# Changing an antibody Fv against a NUDIX hydrolase

The target is a NUDIX hydrolase from Burkholderiaceae.

Target sequence: MKDRATAVCWKGNQILLVAKVRSKWSLPGGKPERGEQMVDAAIREVQEETRLVIKRPRLACLFVDPRAAHHVFEVDVHLNAVAKPSNEIKHCLWVMPDQISTLRTSSGTREIIELVARMRRSSPPAS

Starting Fv, numbered sequentially along each chain: VH: EVQLVESGGGLVQPGGSLRLSCAASGFTSIFFSFHWVRQAPGKGLEWIGEILAQTGYANVHEKFKDRFTISVDKAKNSAYLQMNSLRAEDTAVYYCTRTNTNNPLNEHFDVWGQGTLVTVSS VL: DIQLTQSPSSLSASVGDRVTITCRASESLSYDDDNFLQWYQQKPGKAPKLLIYAADNLQSGVPSRFSGSGSGTDFTLTISSLQPEDFATYYCQQSFSLFTFGQGTKLEIK

Predicted starting complex, target first:
Amino acid sequence: MKDRATAVCWKGNQILLVAKVRSKWSLPGGKPERGEQMVDAAIREVQEETRLVIKRPRLACLFVDPRAAHHVFEVDVHLNAVAKPSNEIKHCLWVMPDQISTLRTSSGTREIIELVARMRRSSPPAS
Amino acid sequence: EVQLVESGGGLVQPGGSLRLSCAASGFTSIFFSFHWVRQAPGKGLEWIGEILAQTGYANVHEKFKDRFTISVDKAKNSAYLQMNSLRAEDTAVYYCTRTNTNNPLNEHFDVWGQGTLVTVSS
Amino acid sequence: DIQLTQSPSSLSASVGDRVTITCRASESLSYDDDNFLQWYQQKPGKAPKLLIYAADNLQSGVPSRFSGSGSGTDFTLTISSLQPEDFATYYCQQSFSLFTFGQGTKLEIK
């Protein structure tokens, strides 16, 4: 089973998705490099794939599917944040979690988003 | 009904500039990419580039990158093609079309405008 | 860019004939089980109209006499029984890497 750093980047109530050329929509992420901490892998992958610089993402959960153990990190980005497809990414898209059913994703990606969105609603920000 | 309507074509001298518009109606463009495709008289179809409406991120073919820019105005549900340093070879009908980003594995041009003619001539 | 070569460049056929048009790509347009090739019909003075997407999927509203097949580098559009309204130019188009079109096939009905 492979470990994967997976990032849920929130811009307000929207989550960042990426699609590589000829791929489904997925969350930004990837495998850690040799000696890299999972949180640092999440930061690096988000930057490489979308050019966003994220700071101090927090571990939200561990999600296991047949292909990987996802170390799922959450972070809030500025409302003016702009994601730019980079590396092998063809598209970036910001979506509300309830819009996920209209998008082609893996079942694992959809399940992670539903879980993280549910956890966020149960612990709303103090404002 | 879903429609794309191009405008802004016309006669322009070599070296001139022209801005084409594509107005979308009958759908919300935020999950769609606008595409520009041109067709010179009696010739085939040539892809120019695309823009994802939500993010404003454009991808213009390297052949046009130094002279053509694609932009979007989400509030007007519209895309634009800015063409500079025009040449006689740019004479063509310019079409606006779209792809749905819901399934990135299955992009196709399902709706086309009727086109707008650009003639570059002295 | 991926090059698409259509054959024939033009043809004449009679109403009721079976017509086959081919598209050959300079590199494979297949990845996993997905084929990144479309077919369009264009009549004079009109915009292109989508017929087939992803090699073999018939677009809504397109008559069932149109079908597509193929994988890898070789793809085919078939009209099983040609009708007078099928006089047009036909283009294949790949979406595997950016977007490019074949040179077109002009179909004349005798």

None of these antibodies has been made or assayed, so every structure and binding effect is a prediction.

## Heavy-chain Gln54→Asp and Asn102→Lys

Together, heavy-chain Gln54→Asp and Asn102→Lys are expected to lower affinity. In CDR-H2, Asp54 keeps the hydrogen bond to the backbone of target Trp94 but loses the packing against that residue. In CDR-H3, Lys102 rests against target Thr102 instead of hydrogen-bonding to its backbone. Either new charge could be responsible, and the starting design remains the incumbent.

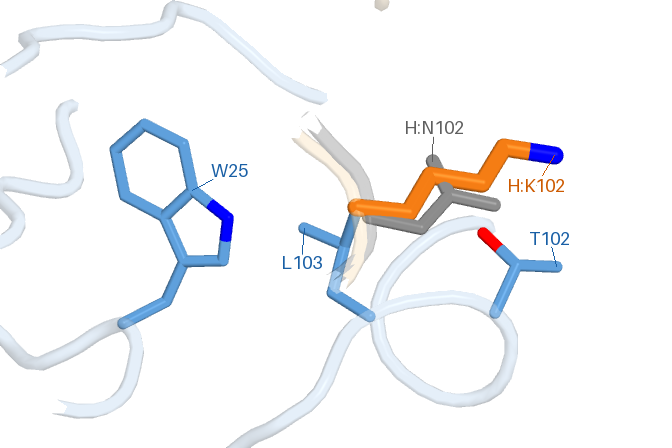
Heavy-chain Asn102→Lys near target Trp25, Thr102 and Leu103, with the old side chain gray, the new one orange and target residues blue. These views use one predicted model apiece and draw its polar contacts as dashes; a bond that most other predictions lack is treated as absent in the text.

## Light-chain Phe36→Asp

According to the prediction, the light-chain Phe36→Asp mutant binds far worse than the incumbent. Phe36, in CDR-L1, lies against Arg22 in a target loop. The mutant cannot be placed reliably, but the result suggests that this arginine favors an aromatic face over an opposite charge here.

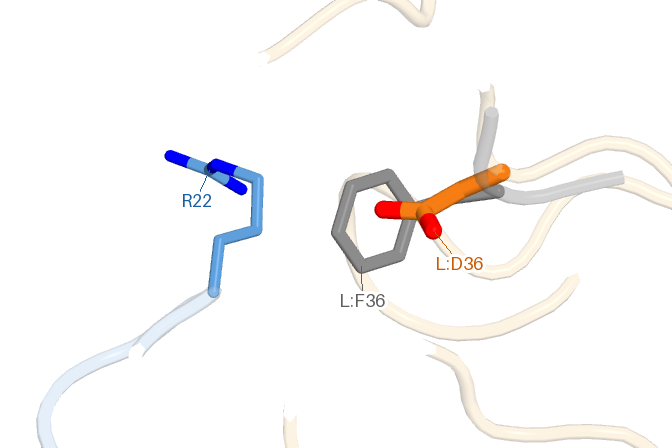
Light-chain Phe36→Asp beside target Arg22.

## Light-chain Tyr31→His

The light-chain Tyr31→His mutant binds better in the model. Both rings at this CDR-L1 position lean on target Arg22, so the contacts do not explain the gain, though the smaller imidazole may fit more comfortably. This mutant becomes the incumbent.

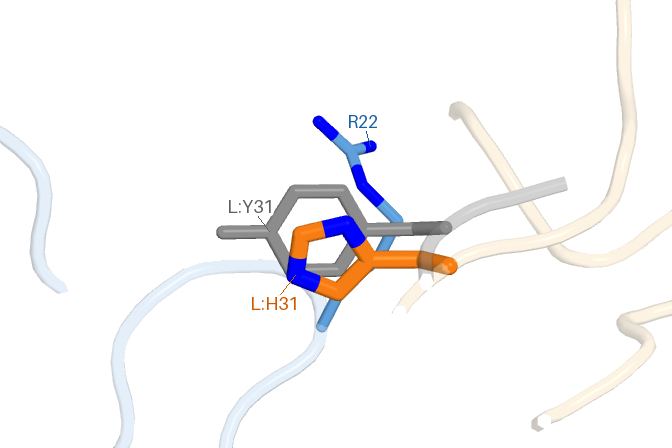
Light-chain Tyr31→His beside target Arg22.

## Light-chain Asp34→Glu

Light-chain Asp34→Glu seems not to matter for predicted binding. Asp34, in CDR-L1, has no lasting contact with the target, and the longer glutamate only grazes target Arg104, probably too lightly to help. Asp34 stays.

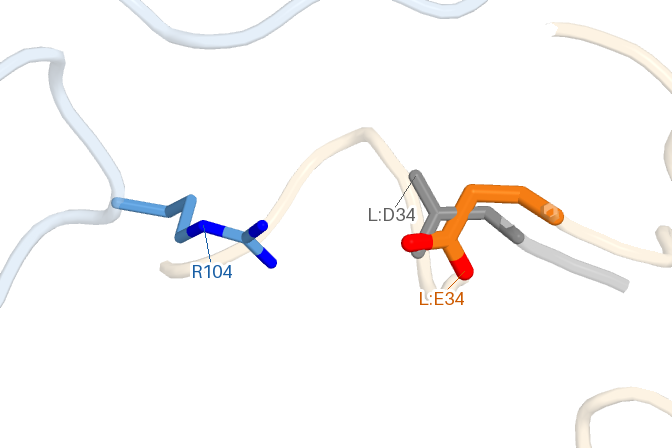
Light-chain Asp34→Glu near target Arg104.

## Heavy-chain Pro104→Val

Heavy-chain Pro104→Val is expected to lower affinity sharply. Valine meets target Ala19 and Trp25 just as proline does, but heavy-chain Glu107 loses its hydrogen bond to target His91. Proline restricts the backbone, so it may hold CDR-H3 in a shape that serves the loop's other contacts. Pro104 stays.

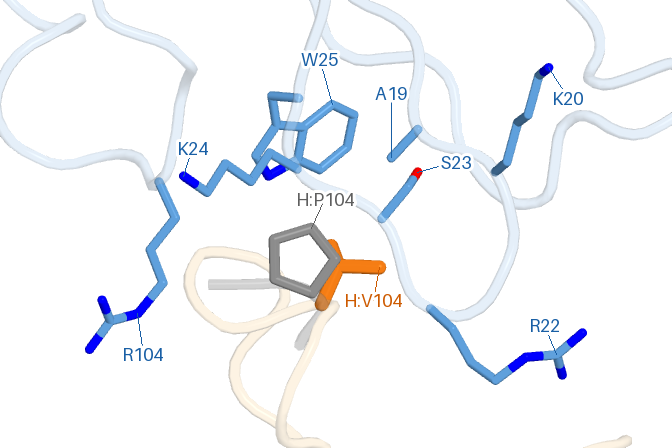
Heavy-chain Pro104→Val among target Ala19, Trp25 and nearby residues.

## Heavy-chain Thr55→Lys and Asn103→Ser

The prediction has the mutant with heavy-chain Thr55→Lys and Asn103→Ser binding far worse than the incumbent. Originally, Thr55 in CDR-H2 brushes target Cys92, and Asn103 in CDR-H3 lies against target Arg104. Lysine might crowd the first site or serine underfill the second, but the mutant's position is too uncertain to tell. Neither is kept.

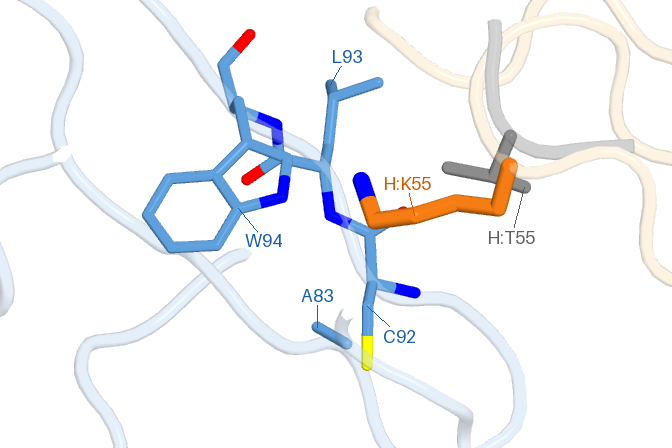
Heavy-chain Thr55→Lys, laid onto the earlier design's pose, near target Ala83, Cys92, Leu93 and Trp94.

## Heavy-chain Tyr57→His and Leu105→Val

The mutant with heavy-chain Tyr57→His and Leu105→Val is modelled to bind about as well as the incumbent. His57, in CDR-H2, preserves a ring against target Pro85. In CDR-H3, Val105 gives up target Arg22, keeps Ser23 and picks up Lys24 and Arg104, while heavy-chain Asn102 and Pro104 gain packing against target Thr102 and Lys24, respectively. Gains and losses may cancel, and the incumbent stands.

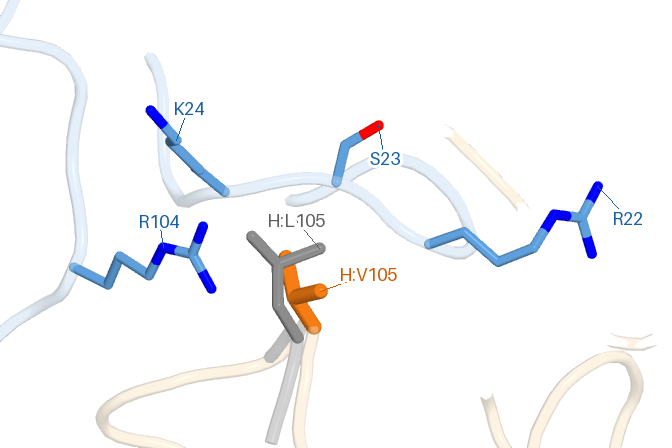
Heavy-chain Leu105→Val with target Arg22, Ser23, Lys24 and Arg104.

## Light-chain Phe96→Tyr

Light-chain Phe96→Tyr appears to make no difference to computed binding. Either residue at this CDR-L3 position lies against target Arg22 and hydrogen-bonds to it through its own backbone. The added hydroxyl apparently contributes little, and Phe96 stays.

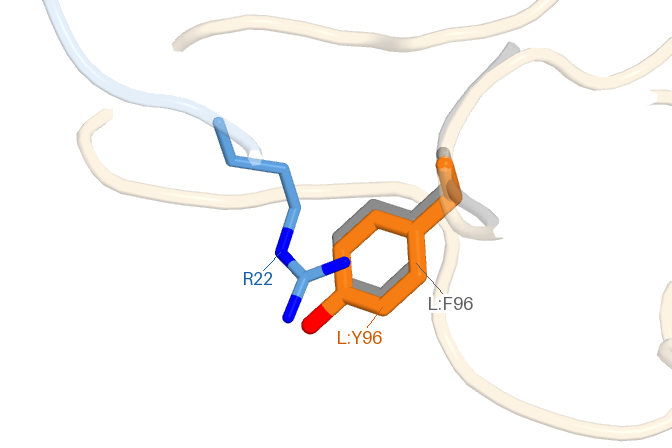
Light-chain Phe96→Tyr beside target Arg22.

## Heavy-chain Ser33→Lys and Tyr57→Leu

Heavy-chain Ser33→Lys with Tyr57→Leu is expected to reduce affinity greatly. Leu57 still meets target Pro85. In CDR-H1, Lys33 presses against target His91, which serine only skims, and heavy-chain Glu107 loses both its salt bridge to target Lys90 and its hydrogen bond to His91. The new positive charge may disturb these pairings, although leucine could share the blame. Both changes are dropped.

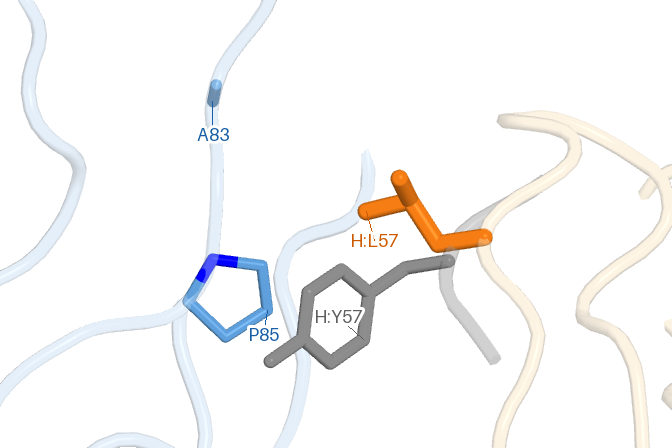
Heavy-chain Tyr57→Leu near target Ala83 and Pro85.

## Heavy-chain Tyr57→Met and light-chain His31→Trp

By prediction, combining heavy-chain Tyr57→Met with light-chain His31→Trp gives much weaker binding than the incumbent's. Met57 reaches target Lys84 as well as Pro85, and Trp31 still meets target Arg22, but heavy-chain Phe31 loses touch with target Leu103. Either the missing ring at 57 or tryptophan's bulk could be the cause, and neither change is kept.

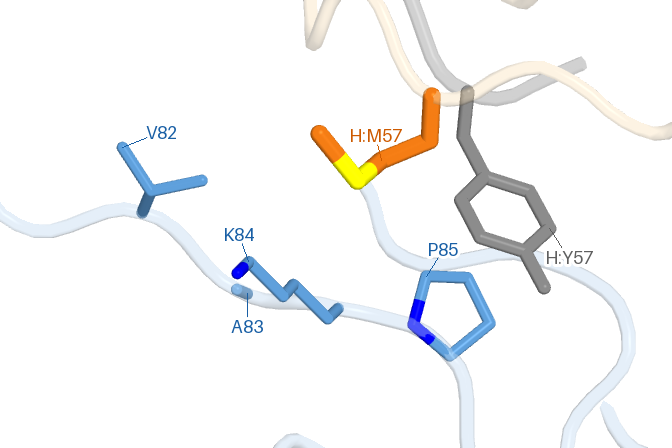
Heavy-chain Tyr57→Met beside target Val82, Ala83, Lys84 and Pro85.

## Heavy-chain Gln54→Asn

The heavy-chain Gln54→Asn mutant binds about as well as the incumbent in the model. The shorter amide still lies along target strand residues Leu93 and Trp94 and hydrogen-bonds to the Trp94 backbone, while heavy-chain Thr55 settles against target Cys92. Either amide seems to serve, and the incumbent keeps Gln54.

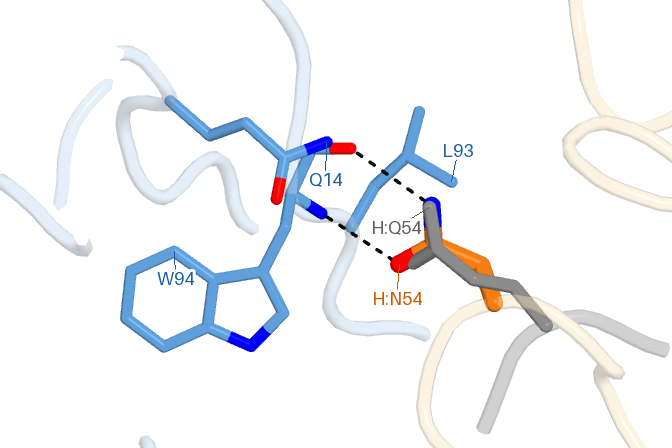
Heavy-chain Gln54→Asn with target Gln14, Leu93 and Trp94.

## Heavy-chain Leu52→Phe

Heavy-chain Leu52→Phe seems to hurt predicted binding. Leu52, in CDR-H2, has only a glancing contact with target Cys92, whereas phenylalanine rests on target Leu93. The new hydrophobic contact does not explain a loss, though the larger ring may fit awkwardly against the strand. Leu52 stays.

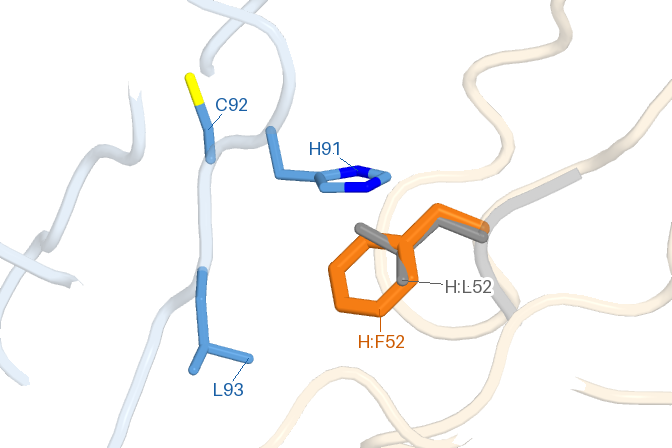
Heavy-chain Leu52→Phe near target His91, Cys92 and Leu93.

## Heavy-chain Tyr57→Arg

Heavy-chain Tyr57→Arg is expected to cause a large drop in affinity. The model finds no dependable placement for this mutant. Arginine removes the ring that covers target Pro85 and would bring positive charge near target Lys84 and Lys90, both plausible costs. Tyr57 stays.

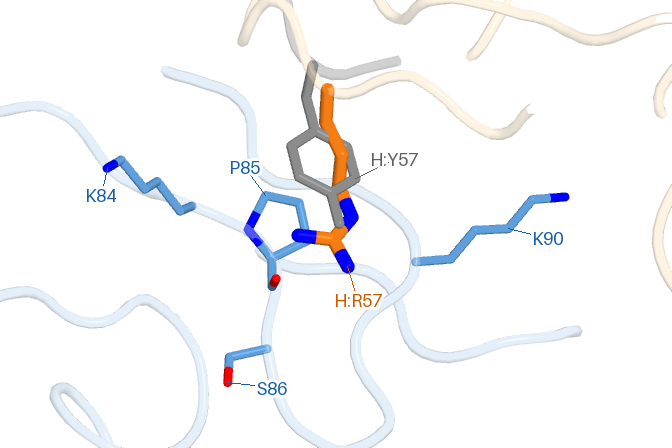
Heavy-chain Tyr57→Arg, laid onto the earlier design's pose, near target Lys84, Pro85, Ser86 and Lys90.

## Heavy-chain Gln54→Ile and light-chain Ser97→Gln

According to the prediction, the mutant with heavy-chain Gln54→Ile and light-chain Ser97→Gln binds far worse than the incumbent. Isoleucine's side chain cannot hydrogen-bond to the backbone of target Trp94, and glutamine adds bulk in CDR-L3 where serine just reaches target Arg22. With the mutant's docking uncertain, both explanations remain guesses. Neither change is kept.

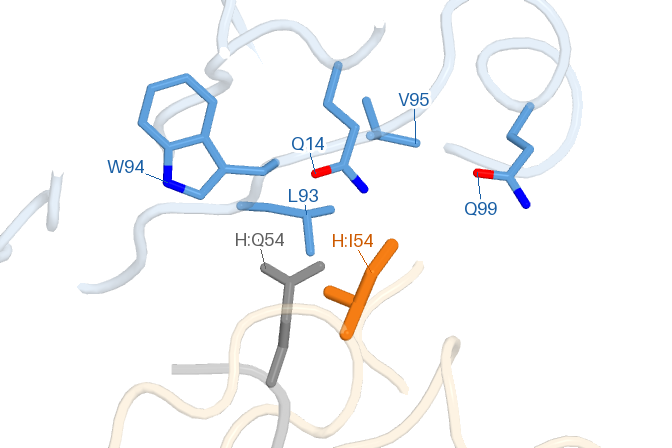
Heavy-chain Gln54→Ile near target Gln14, Leu93, Trp94, Val95 and Gln99.

## Heavy-chain Gln54→Asn and Asn102→Ser

The mutant with heavy-chain Gln54→Asn and Asn102→Ser is computed to bind better, and becomes the incumbent. Asn54 keeps target Leu93 and the bond to the Trp94 backbone, though not the Trp94 packing, and heavy-chain Thr55 again meets target Cys92. Ser102 retains the backbone-to-backbone hydrogen bond with target Arg104 but gives up asparagine's contacts with target Trp25, Thr102 and Leu103.

Since Gln54→Asn alone makes no clear difference, serine probably supplies the gain, at least alongside Asn54. The lost contacts do not explain it, but a smaller side chain may let the loop sit more easily.

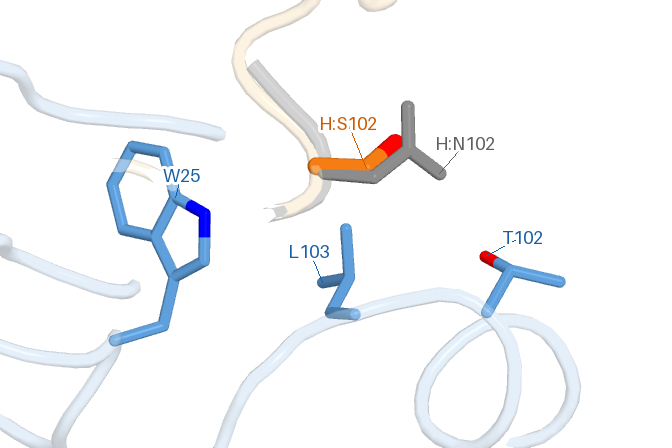
Heavy-chain Asn102→Ser near target Trp25, Thr102 and Leu103.

## Heavy-chain Glu50→Leu and Tyr57→Asp

Heavy-chain Glu50→Leu with Tyr57→Asp seems to hurt predicted binding badly. Leu50, in CDR-H2, skims target His91 as glutamate does, yet heavy-chain Thr101 loses its packing against His91 and Glu107 its hydrogen bond to it. Asp57 keeps target Pro85 but loses Lys84. The two changes cannot be separated, and both are dropped.

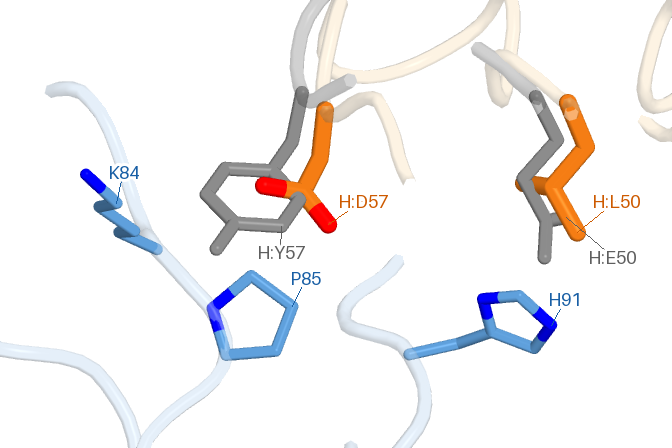
Heavy-chain Tyr57→Asp and Glu50→Leu with target Lys84, Pro85 and His91.

## The resulting design

The best design carries light-chain Tyr31→His and heavy-chain Gln54→Asn and Asn102→Ser. It is predicted to bind better than the starting Fv, with a confidently modelled interface.

Final sequence: VH: EVQLVESGGGLVQPGGSLRLSCAASGFTSIFFSFHWVRQAPGKGLEWIGEILANTGYANVHEKFKDRFTISVDKAKNSAYLQMNSLRAEDTAVYYCTRTNTSNPLNEHFDVWGQGTLVTVSS VL: DIQLTQSPSSLSASVGDRVTITCRASESLSHDDDNFLQWYQQKPGKAPKLLIYAADNLQSGVPSRFSGSGSGTDFTLTISSLQPEDFATYYCQQSFSLFTFGQGTKLEIK

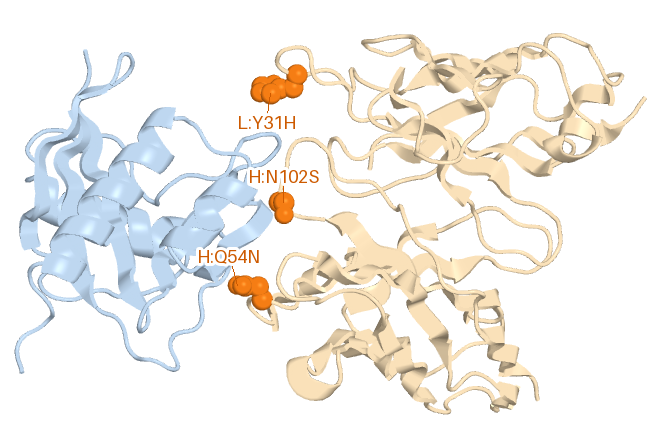
The whole final complex, with the target pale blue, the binder pale orange and the side chains that differ from the start as orange spheres.

## What this target wants from a binder

The predictions favor aromatic rings around target Arg22: histidine over tyrosine at light-chain 31, phenylalanine at 36, and phenylalanine or tyrosine at 96.

In heavy-chain CDR-H3, they favor a small serine at 102, whose backbone pairs with target Arg104, and proline at 104 against target Ala19 and Trp25. Heavy-chain Glu107 looks worth protecting: it pairs with target Lys90 and His91, and the His91 bond disappears in several mutants with much weaker predicted binding.

Along the target strand, the model favors a neutral amide at heavy-chain 54 for bonding to the Trp94 backbone. Heavy-chain Phe31, never varied, covers target Leu93, Val95 and Gln99. Target Pro85 appears to prefer a ring at heavy-chain 57, although only arginine is tried there without a second change.

The predictions argue against aspartate at light-chain 36, and against phenylalanine at 52, arginine at 57 or valine at 104 in the heavy chain. Every mutant that adds a lysine also fares worse, though always with another change present. Extra contacts alone are a poor guide, since both predicted gains come with smaller side chains.